Side-chain preferences of an antibody Fv against an Acinetobacter DUF2283 protein

The starting design was an antibody Fv modeled against a largely β-strand surface of a DUF2283 domain-containing protein from Acinetobacter. All structures here were computed, so every effect on binding is a prediction and not a measurement.

Target sequence: MNIIYRNDTDKVIRVFIEPSTDEFFLNKNDEIKIVCNSLESISEISHTYNNESIIIWLPRSTKGTVFINDVHVESLTESRYW

Starting design: VH: QVQLQESGPGLVKPSQTLSLTCSFSGFSMDDIFAAVGWIRQPSGKGLEWLAHIFRWDITLYNPSLKSRLTISKDTSKNQVSLKITSVTAADTAVYFCAHTDRRRPEKLYWGQGTLVTVSS VL: DIQMTQSTSSLSASVGDRVTITCRASQSLSAGLNWYQQKPGKAVKLLIYHVSNLQSGVPSRFSGSGSGTDYTLTISSLQQEDFATYFCQQVYTPPFTFGQGTKLEIK

Modelled complex:
Amino acid sequence: MNIIYRNDTDKVIRVFIEPSTDEFFLNKNDEIKIVCNSLESISEISHTYNNESIIIWLPRSTKGTVFINDVHVESLTESRYW
Amino acid sequence: QVQLQESGPGLVKPSQTLSLTCSFSGFSMDDIFAAVGWIRQPSGKGLEWLAHIFRWDITLYNPSLKSRLTISKDTSKNQVSLKITSVTAADTAVYFCAHTDRRRPEKLYWGQGTLVTVSS
Amino acid sequence: DIQMTQSTSSLSASVGDRVTITCRASQSLSAGLNWYQQKPGKAVKLLIYHVSNLQSGVPSRFSGSGSGTDYTLTISSLQQEDFATYFCQQVYTPPFTFGQGTKLEIK
């Protein structure tokens, strides 16, 4: 499953991934992609947001690979820390 | 009101383990976005980030020191501890703990620091 | 690892001067950069978080700017209490590295 967000605002938006404790900064027009092959339904994911940040709540023990603007970035979500 | 206080041994001999404690109030490590980190500063030199610990027992370490560092927390006591094994004179520094709320970056607080000297 | 470079280790200035302290990152930081002030015997003080946001209680003569790899801290009219050491720190990706510091001294 691919989870994709793009920042269309004029300000930097922070993306948190929980419970892995990852944080990413998205400039205007930046796109984050999270690839979670163990997820079967979007209903397994919840989101919390405000005007400055988005929190993506993954099920425990969920691994995901993170890309910003199609470039792989190191992440704790790729590791098992929960 | 957030407050942090470092405590340590003052003097440590080479090859021993340095143990530091950060005691704090005004937040809890049960807070989802709470983080506590350790930073050190050798005399007359720059700041070096050492480690962070978060609510979920996620730990981050400076790779240059990772094999010698252990950070841990005791949430019920409002304490975070750092151990540094096999110390040398290069580990002589003022050691700070700091709290940040990961979601509210303006809520960043440093302790006053504690001097640790490694000497024979 | 992202290296942070403050090219000036020491800077002399007079009260009333406009002062600019620079910080360069080895790769782009987006908004993940803080500025700190340190005086001997005092706790480290957050001045500016995430490039340009002034911390509460910090005088408006302090400002931050920059993007990509190049960042600046500006003091528009230097005051006596501003003589201190100033550090940048990237908070974008671990390890959260600091610049080596710029000591601002009275001329």
């Amino acid at each position: 499953m691919n989870i994709i967000y793009r920042n269309d605002t004029d300000k930097v938006i922070r993306v948190f991934i929980e419970p892995s404790t990852d944080e990413f900064f998205l400039n205007k027009n930046d796109e984050i992609k999270i690839v979670c092959n163990s997820l079967e339904s979007i209903s397994e994911i919840s989101h919390t947001y405000n005007n400055e940040s988005i929190i993506i709540w993954l099920p425990r023990s969920t691994k995901g690979t993170v890309f910003i603007n199609d470039v792989h970035v190191e992440s704790l979500t790729e590791s098992r820390y929960w | 009101q957030v407050q942090l206080q470092e405590s340590g041994p003052g003097l440590v001999k080479p090859s021993q383990t340095l143990s530091l404690t950060c005691s704090f109030s005004g937040f809890s490590m049960d807070d989802i976005f709470a983080a506590v980190g350790w930073i050190r500063q050798p005399s007359g030199k720059g700041l070096e980030w050492l480690a962070h610990i978060f609510r979920w027992d996620i730990t981050l370490y400076n790779p240059s020191l990772k094999s010698r560092l252990t950070i841990s927390k005791d949430t019920s006591k409002n304490q975070v501890s750092l151990k540094i094994t096999s110390v040398t004179a290069a580990d002589t520094a003022v050691y700070f703990c700091a709290h940040t709320d990961r979601r509210r970056p303006e809520k960043l607080y440093w302790g006053q620091g504690t001097l640790v000297t490694v000497s024979s | 690892d992202i290296q942070m470079t403050q090219s000036t280790s020491s800077l002399s200035a007079s009260v009333g001067d406009r002062v600019t302290i620079t910080c360069r990152a080895s790769q782009s930081l987006s908004a993940g950069l803080n500025w700190y002030q340190q005086k001997p015997g005092k706790a480290v003080k957050l001045l500016i978080y995430h490039v340009s946001n002034l911390q509460s209680g910090v005088p408006s003569r302090f400002s931050g700017s920059g993007s990509g790899t190049d960042y600046t801290l500006t003091i528009s009219s230097l005051q006596q209490e501003d003589f201190a050491t100033y550090f940048c720190q990237q908070v974008y990706t671990p390890p959260f590295t600091f610049g080596q510091g710029t000591k601002l001294e009275i001329k």

Binder residues carry H: for the heavy chain or L: for the light chain, and target residues have no prefix. Numbering is sequential along each chain rather than following an antibody scheme.

In CDR-H3, H:R102 and H:R103 made backbone hydrogen bonds to R14. H:R102 also formed a salt bridge with E18 and touched T21, while H:R103 hydrogen-bonded to S53 and lay against I55. In CDR-H2, H:W56 met E18 and P19, and H:F54 and H:I58 rested on T21. CDR-H1 placed H:I32 on W57 and H:F33 on I55. The light chain covered V12, R14, F25 and N27. Each round compared one substitution with the incumbent, the best design up to that point.

Round 1 tested H:W56Y in CDR-H2, where the tryptophan hydrogen-bonded to E18 and lay against P19. The variant was expected to be a weaker binder, and the starting design stayed. No reliable pose emerged for it. Tyrosine can also donate a hydrogen bond, but its smaller ring and differently placed donor may not have served E18 and P19 at once.

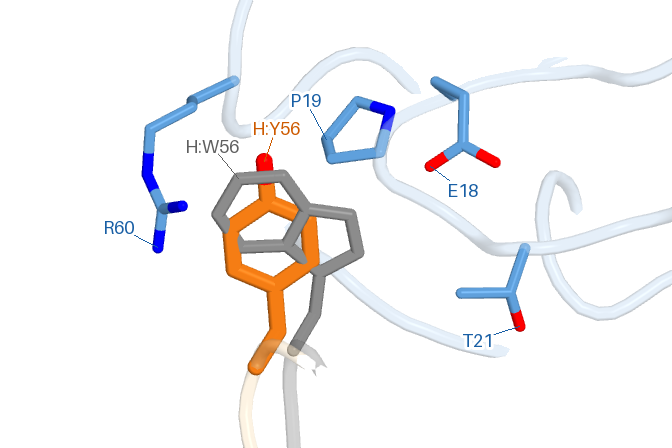
H:W56Y near E18, P19, T21 and R60, with the old side chain in gray, the new one in orange and target residues in blue. Only one of the repeated predictions is pictured each time, with dashes for its possible hydrogen bonds; the text counts only contacts that most of the models share.

In round 2, H:I58V removed one carbon from a CDR-H2 side chain resting on T21. This design was expected to be a stronger binder and became the incumbent. Valine kept T21 and also met W82, while L:S30 gained contact with F25. The shorter side chain may have let the Fv settle more snugly onto the target.

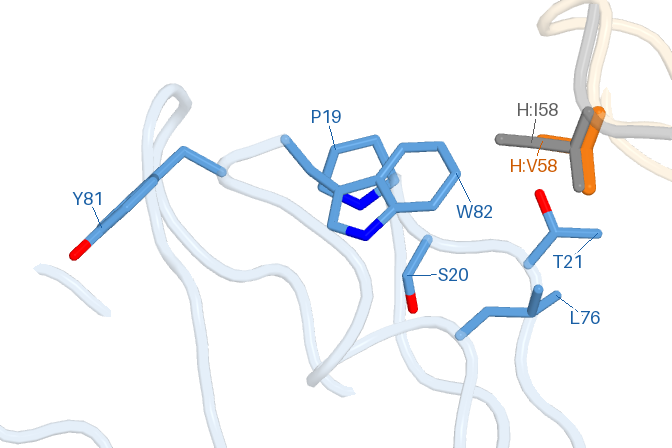
H:I58V among target residues P19, S20, T21, L76, Y81 and W82.

Round 3 turned to CDR-H3 with H:P105Q, replacing a proline that sat against R14. A much weaker binder was expected, so proline was retained. The variant could not be placed with confidence. Because proline restricts the backbone, a flexible glutamine may have loosened the loop that also carried H:R102 and H:R103.

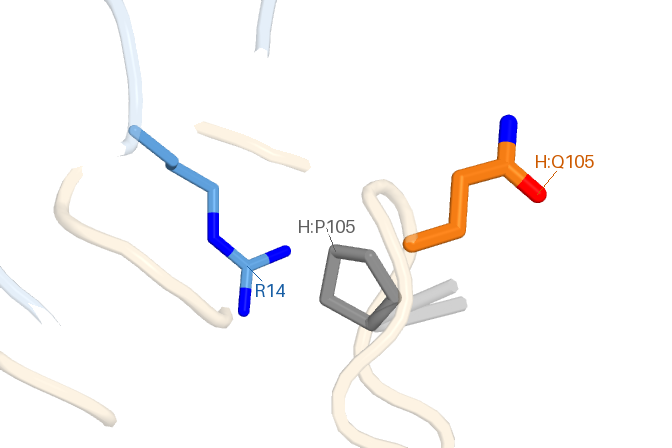
H:P105Q beside target residue R14.

The CDR-L1 serine that touched F25 and hydrogen-bonded to N27 was changed in round 4, by L:S30I. The result was expected to be a stronger binder, and the substitution joined H:I58V in the incumbent. Isoleucine gave up the hydrogen bond but packed against V12, F25 and N27. Covering this largely nonpolar patch was probably worth more than the polar contact.

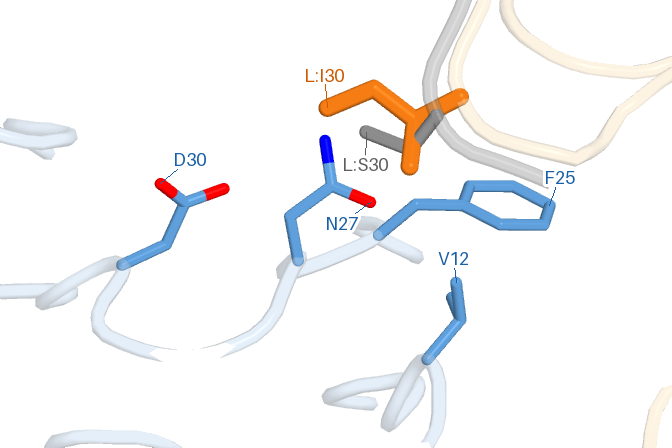
L:S30I with target residues V12, F25, N27 and D30.

Round 5 introduced H:F54N, exchanging the CDR-H2 ring that lay on T21 for a small amide. The variant was expected to be a far weaker binder and was dropped. It had no dependable pose, but loss of the broad nonpolar surface over T21 was a plausible cause.

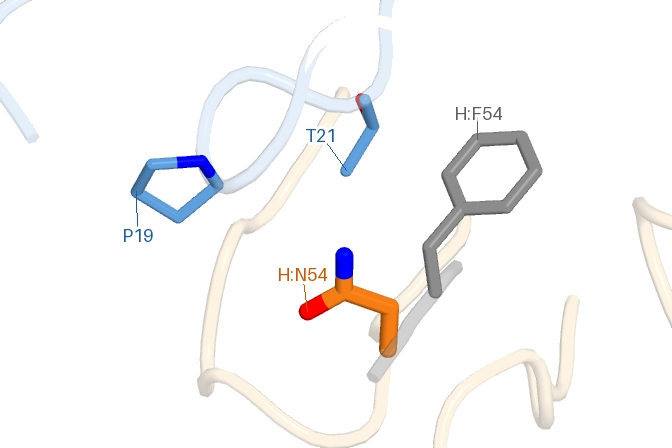
H:F54N next to target residues P19 and T21.

In round 6, H:R102Y replaced the CDR-H3 arginine that paired with E18, leaned on F16 and T21, and made a backbone hydrogen bond to R14. The expectation was a much weaker binder, and arginine stayed. Modeling gave no trustworthy arrangement of the complex. Tyrosine lacks a positive charge, so the missing salt bridge was a likely contributor.

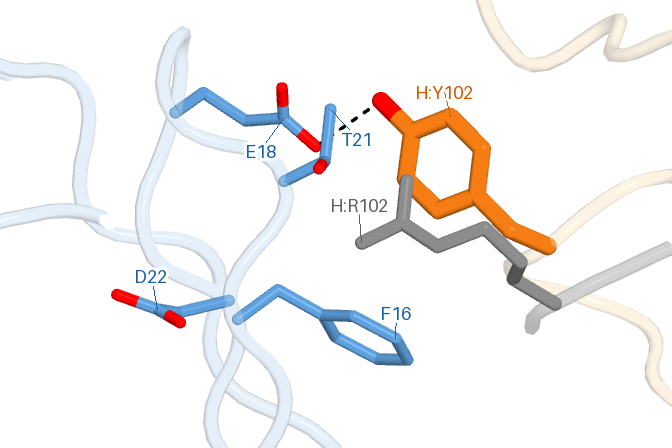
H:R102Y with target residues F16, E18, T21 and D22.

Round 7 made L:Y92V in CDR-L3, where tyrosine rested against F25. This variant was expected to be a far weaker binder and was set aside. Its pose was uncertain. Valine is short and branches close to the backbone, so it may have been unable to reach F25.

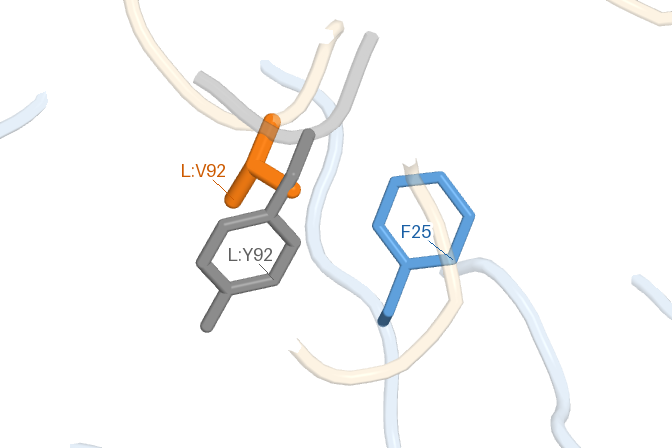
L:Y92V beside target residue F25.

For round 8, L:H50E put an acid in place of the CDR-L2 histidine that lay against R14 and F25. A much weaker binder was expected, leaving the incumbent unchanged. Glutamate might seem a natural partner for R14, but no convincing pose supported that pairing. The flat histidine ring may have suited this spot better than a flexible, charged chain.

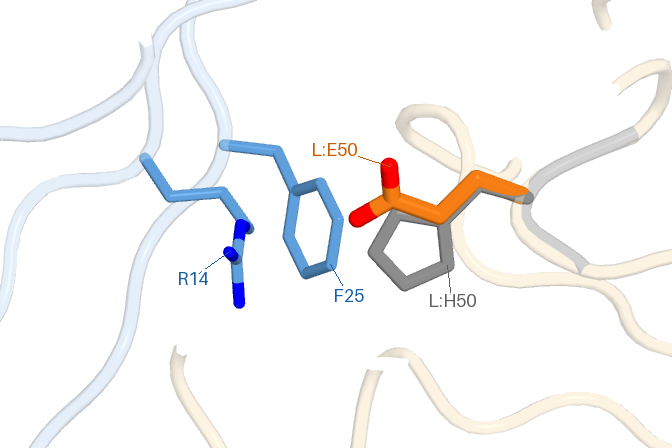
L:H50E laid onto the earlier design's pose, with target residues R14 and F25.

Round 9 used H:F33W to enlarge the CDR-H1 ring in contact with F16 and I55. The variant was expected to be a comparable binder, so phenylalanine remained. Tryptophan kept both partners, while H:W56 lost its hydrogen bond to E18. The site apparently had room for a larger ring but offered it no new partner.

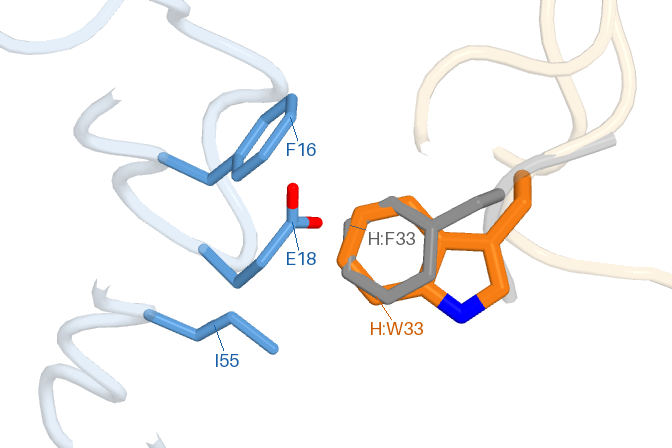
H:F33W near target residues F16, E18 and I55.

Round 10 returned to the histidine on R14 and F25 with L:H50Y. This design was expected to be a weaker binder and was not kept. Tyrosine preserved both packing contacts and added a hydrogen bond to R14, so the contacts did not explain the decline. An extra hydrogen bond in a model need not be a net gain.

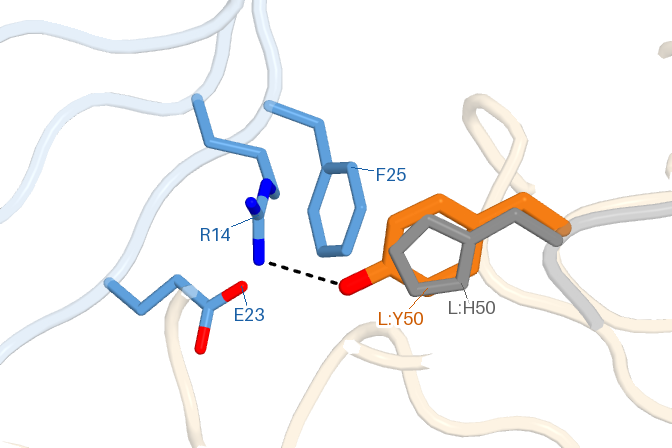
L:H50Y with target residues R14, E23 and F25.

In round 11, H:R103L changed the CDR-H3 arginine that, in the incumbent, touched F16 and I55 and made a backbone hydrogen bond to R14. A stronger binder was expected, and leucine was carried forward. It kept the backbone bond and F16 but no longer reached I55. A compact, neutral side chain may have fitted better beside F16, while removing a positive charge from the neighborhood of R14.

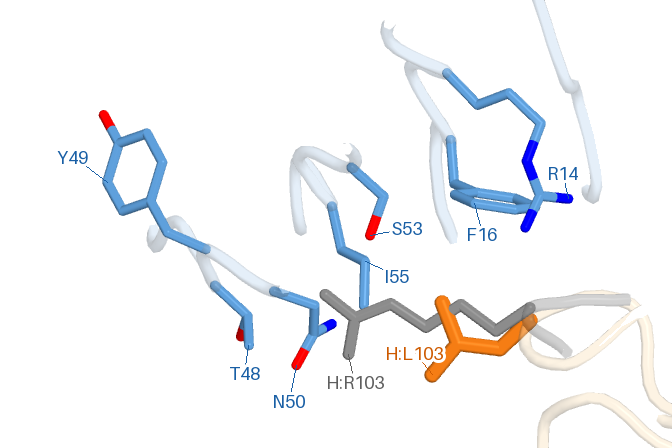
H:R103L among target residues R14, F16, N50, S53 and I55.

Round 12 followed with H:L103W, replacing the new leucine, which lay on F16 and held the backbone bond to R14. The variant was expected to be a much weaker binder, so leucine stayed. Tryptophan retained those interactions and added Y49, N50, S53 and I55. The wider contact did not account for the outcome, though fitting so bulky a ring may have strained the loop or buried polar groups unfavorably.

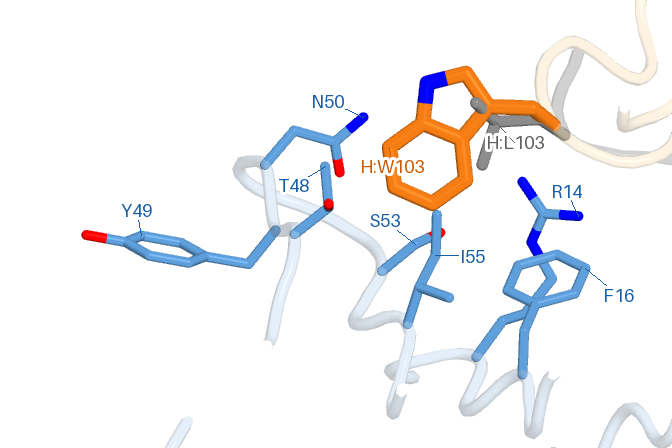
H:L103W among target residues R14, F16, Y49, N50, S53 and I55.

With L:A31M, round 13 lengthened a CDR-L1 side chain that touched V12 and F25. Neither a stronger nor a weaker binder was expected, and alanine was retained. Methionine reached R14 as well, but H:P105 lost its contact with R14 and L:H50 lost F25. The gain and the losses may have roughly canceled.

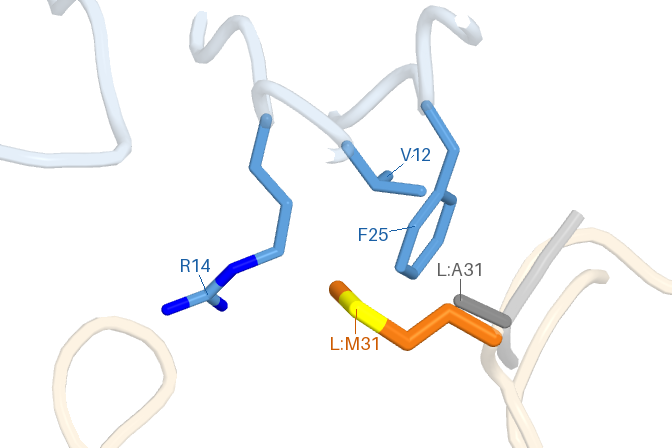
L:A31M with target residues V12, R14 and F25.

Round 14 revisited the CDR-L3 tyrosine on F25 with L:Y92R. The design was expected to bind about as well as the incumbent, which stayed in place. Arginine still lay against F25, although H:P105 lost touch with R14. Its long side chain could presumably supply a packing surface that valine could not.

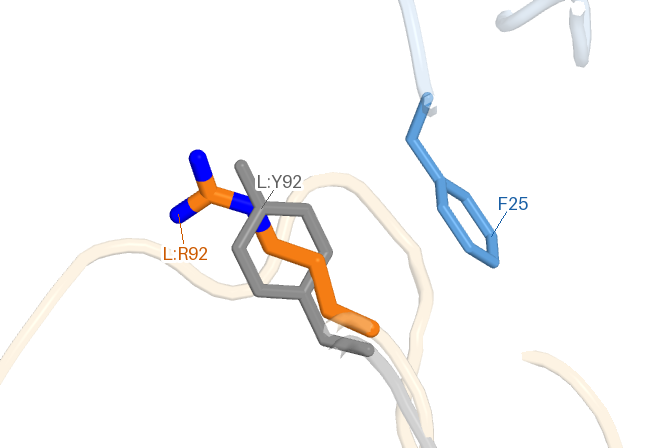
L:Y92R beside target residue F25.

In round 15, H:V58F placed a ring where the CDR-H2 valine met T21 and W82. A weaker binder was expected, and valine was kept. Phenylalanine held on to T21 but traded W82 for L76. Together with the earlier isoleucine, this suggested that a small side chain fitted best beside T21 and W82.

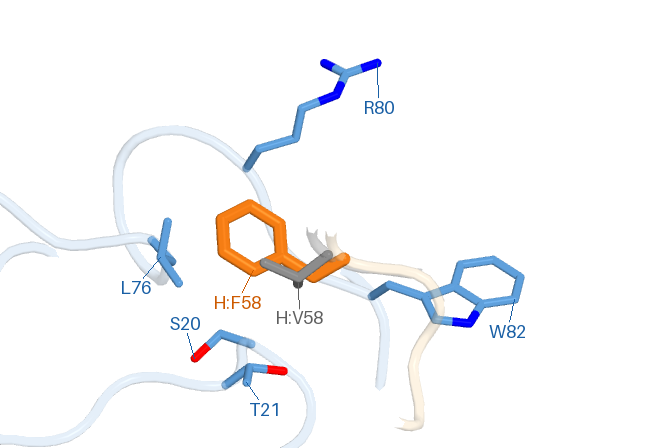
H:V58F among target residues S20, T21, L76, R80 and W82.

Round 16 tried L:Y92L, an aliphatic replacement for the tyrosine against F25. It was expected to be a binder of similar strength, so tyrosine remained. Leucine maintained the F25 contact, while H:L60 gained L76 and L:I30 lost N27. Since tyrosine, arginine and leucine fared alike and valine did not, reach seemed to matter more here than aromaticity.

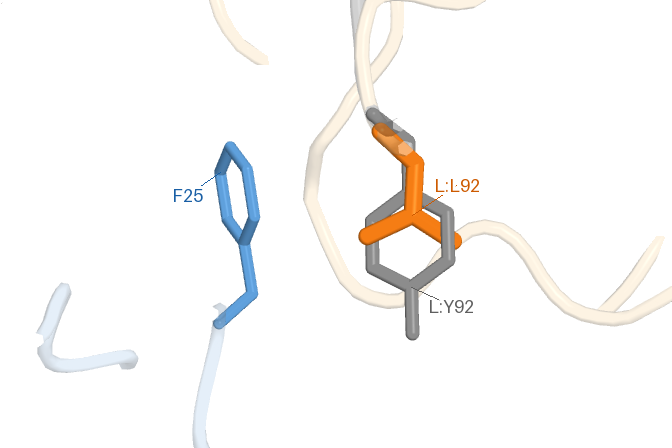
L:Y92L next to target residue F25.

Round 17 made H:R102Q at the arginine that bridged to E18, packed against F16 and T21, and formed a backbone bond to R14. The variant was expected to be a far weaker binder and was rejected. Glutamine kept the backbone bond and hydrogen-bonded to the backbone of T21, and H:L60 picked up L76, but the salt bridge and the arginine's packing were gone. As with tyrosine, a neutral side chain apparently could not replace the charged partner of E18.

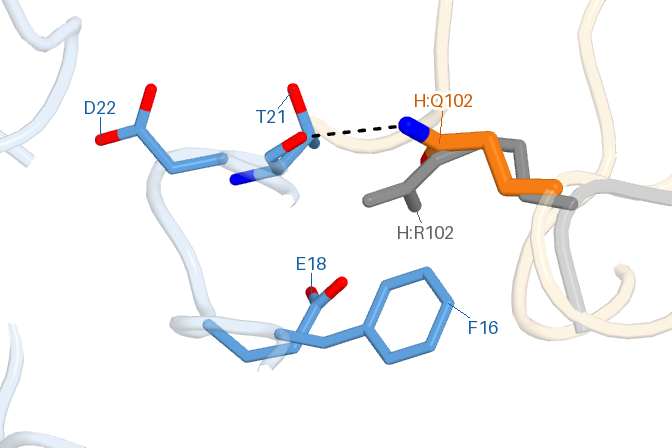
H:R102Q with target residues F16, E18, T21 and D22.

In round 18, L:V91Y enlarged a CDR-L3 residue that only grazed F25. This design was expected to be a weaker binder, and valine stayed. Tyrosine made no more of F25 than valine had, and L:H50 lost its contact with that residue. The added bulk may have disturbed neighboring binder residues without adding useful interface.

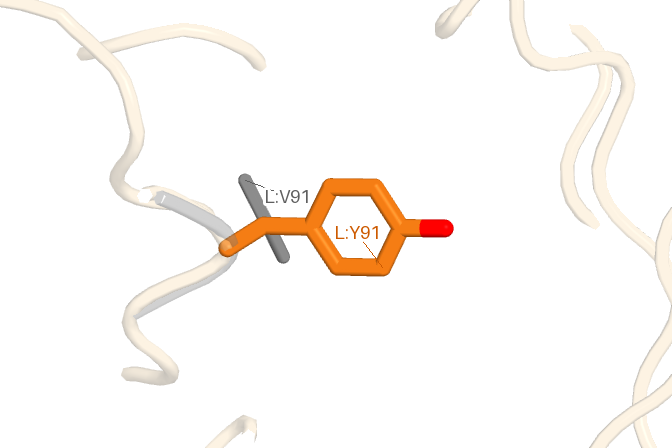
L:V91Y, with no target residue close enough to be drawn.

The best design overall carried H:I58V, H:R103L and L:S30I. It was expected to be a much stronger binder than the start, and its interface was modeled with moderate confidence.

Final design: VH: QVQLQESGPGLVKPSQTLSLTCSFSGFSMDDIFAAVGWIRQPSGKGLEWLAHIFRWDVTLYNPSLKSRLTISKDTSKNQVSLKITSVTAADTAVYFCAHTDRLRPEKLYWGQGTLVTVSS VL: DIQMTQSTSSLSASVGDRVTITCRASQSLIAGLNWYQQKPGKAVKLLIYHVSNLQSGVPSRFSGSGSGTDYTLTISSLQQEDFATYFCQQVYTPPFTFGQGTKLEIK

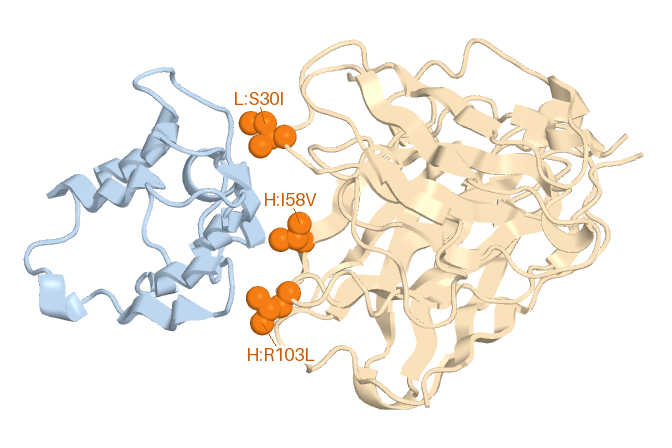
The final complex, with the target in pale blue, the binder in pale orange and the side chains that differ from the start as orange spheres.

Against this target, the predictions favored a CDR-H3 held to R14 by backbone hydrogen bonds, with H:R102 supplying a positive charge for E18 and H:P105 resting on R14. At H:103 they favored a medium-sized hydrophobic side chain on F16, with leucine ahead of arginine and far ahead of tryptophan. CDR-H2 did best with the aromatic rings of H:F54 on T21 and H:W56 on E18 and P19, together with the small H:V58 beside W82. Either phenylalanine or tryptophan served at H:33.

On the light chain, the predictions favored packing around V12 and F25: hydrophobic isoleucine at L:30, histidine at L:50, and a side chain at L:92 long enough to reach F25. Alanine sufficed at L:31. They argued against neutralizing H:102, giving up the proline at H:105 or the ring at H:54, placing glutamate or tyrosine at L:50, and adding aromatic bulk at H:58, H:103 or L:91. Touching more of the target was not by itself a sign of a stronger predicted binder.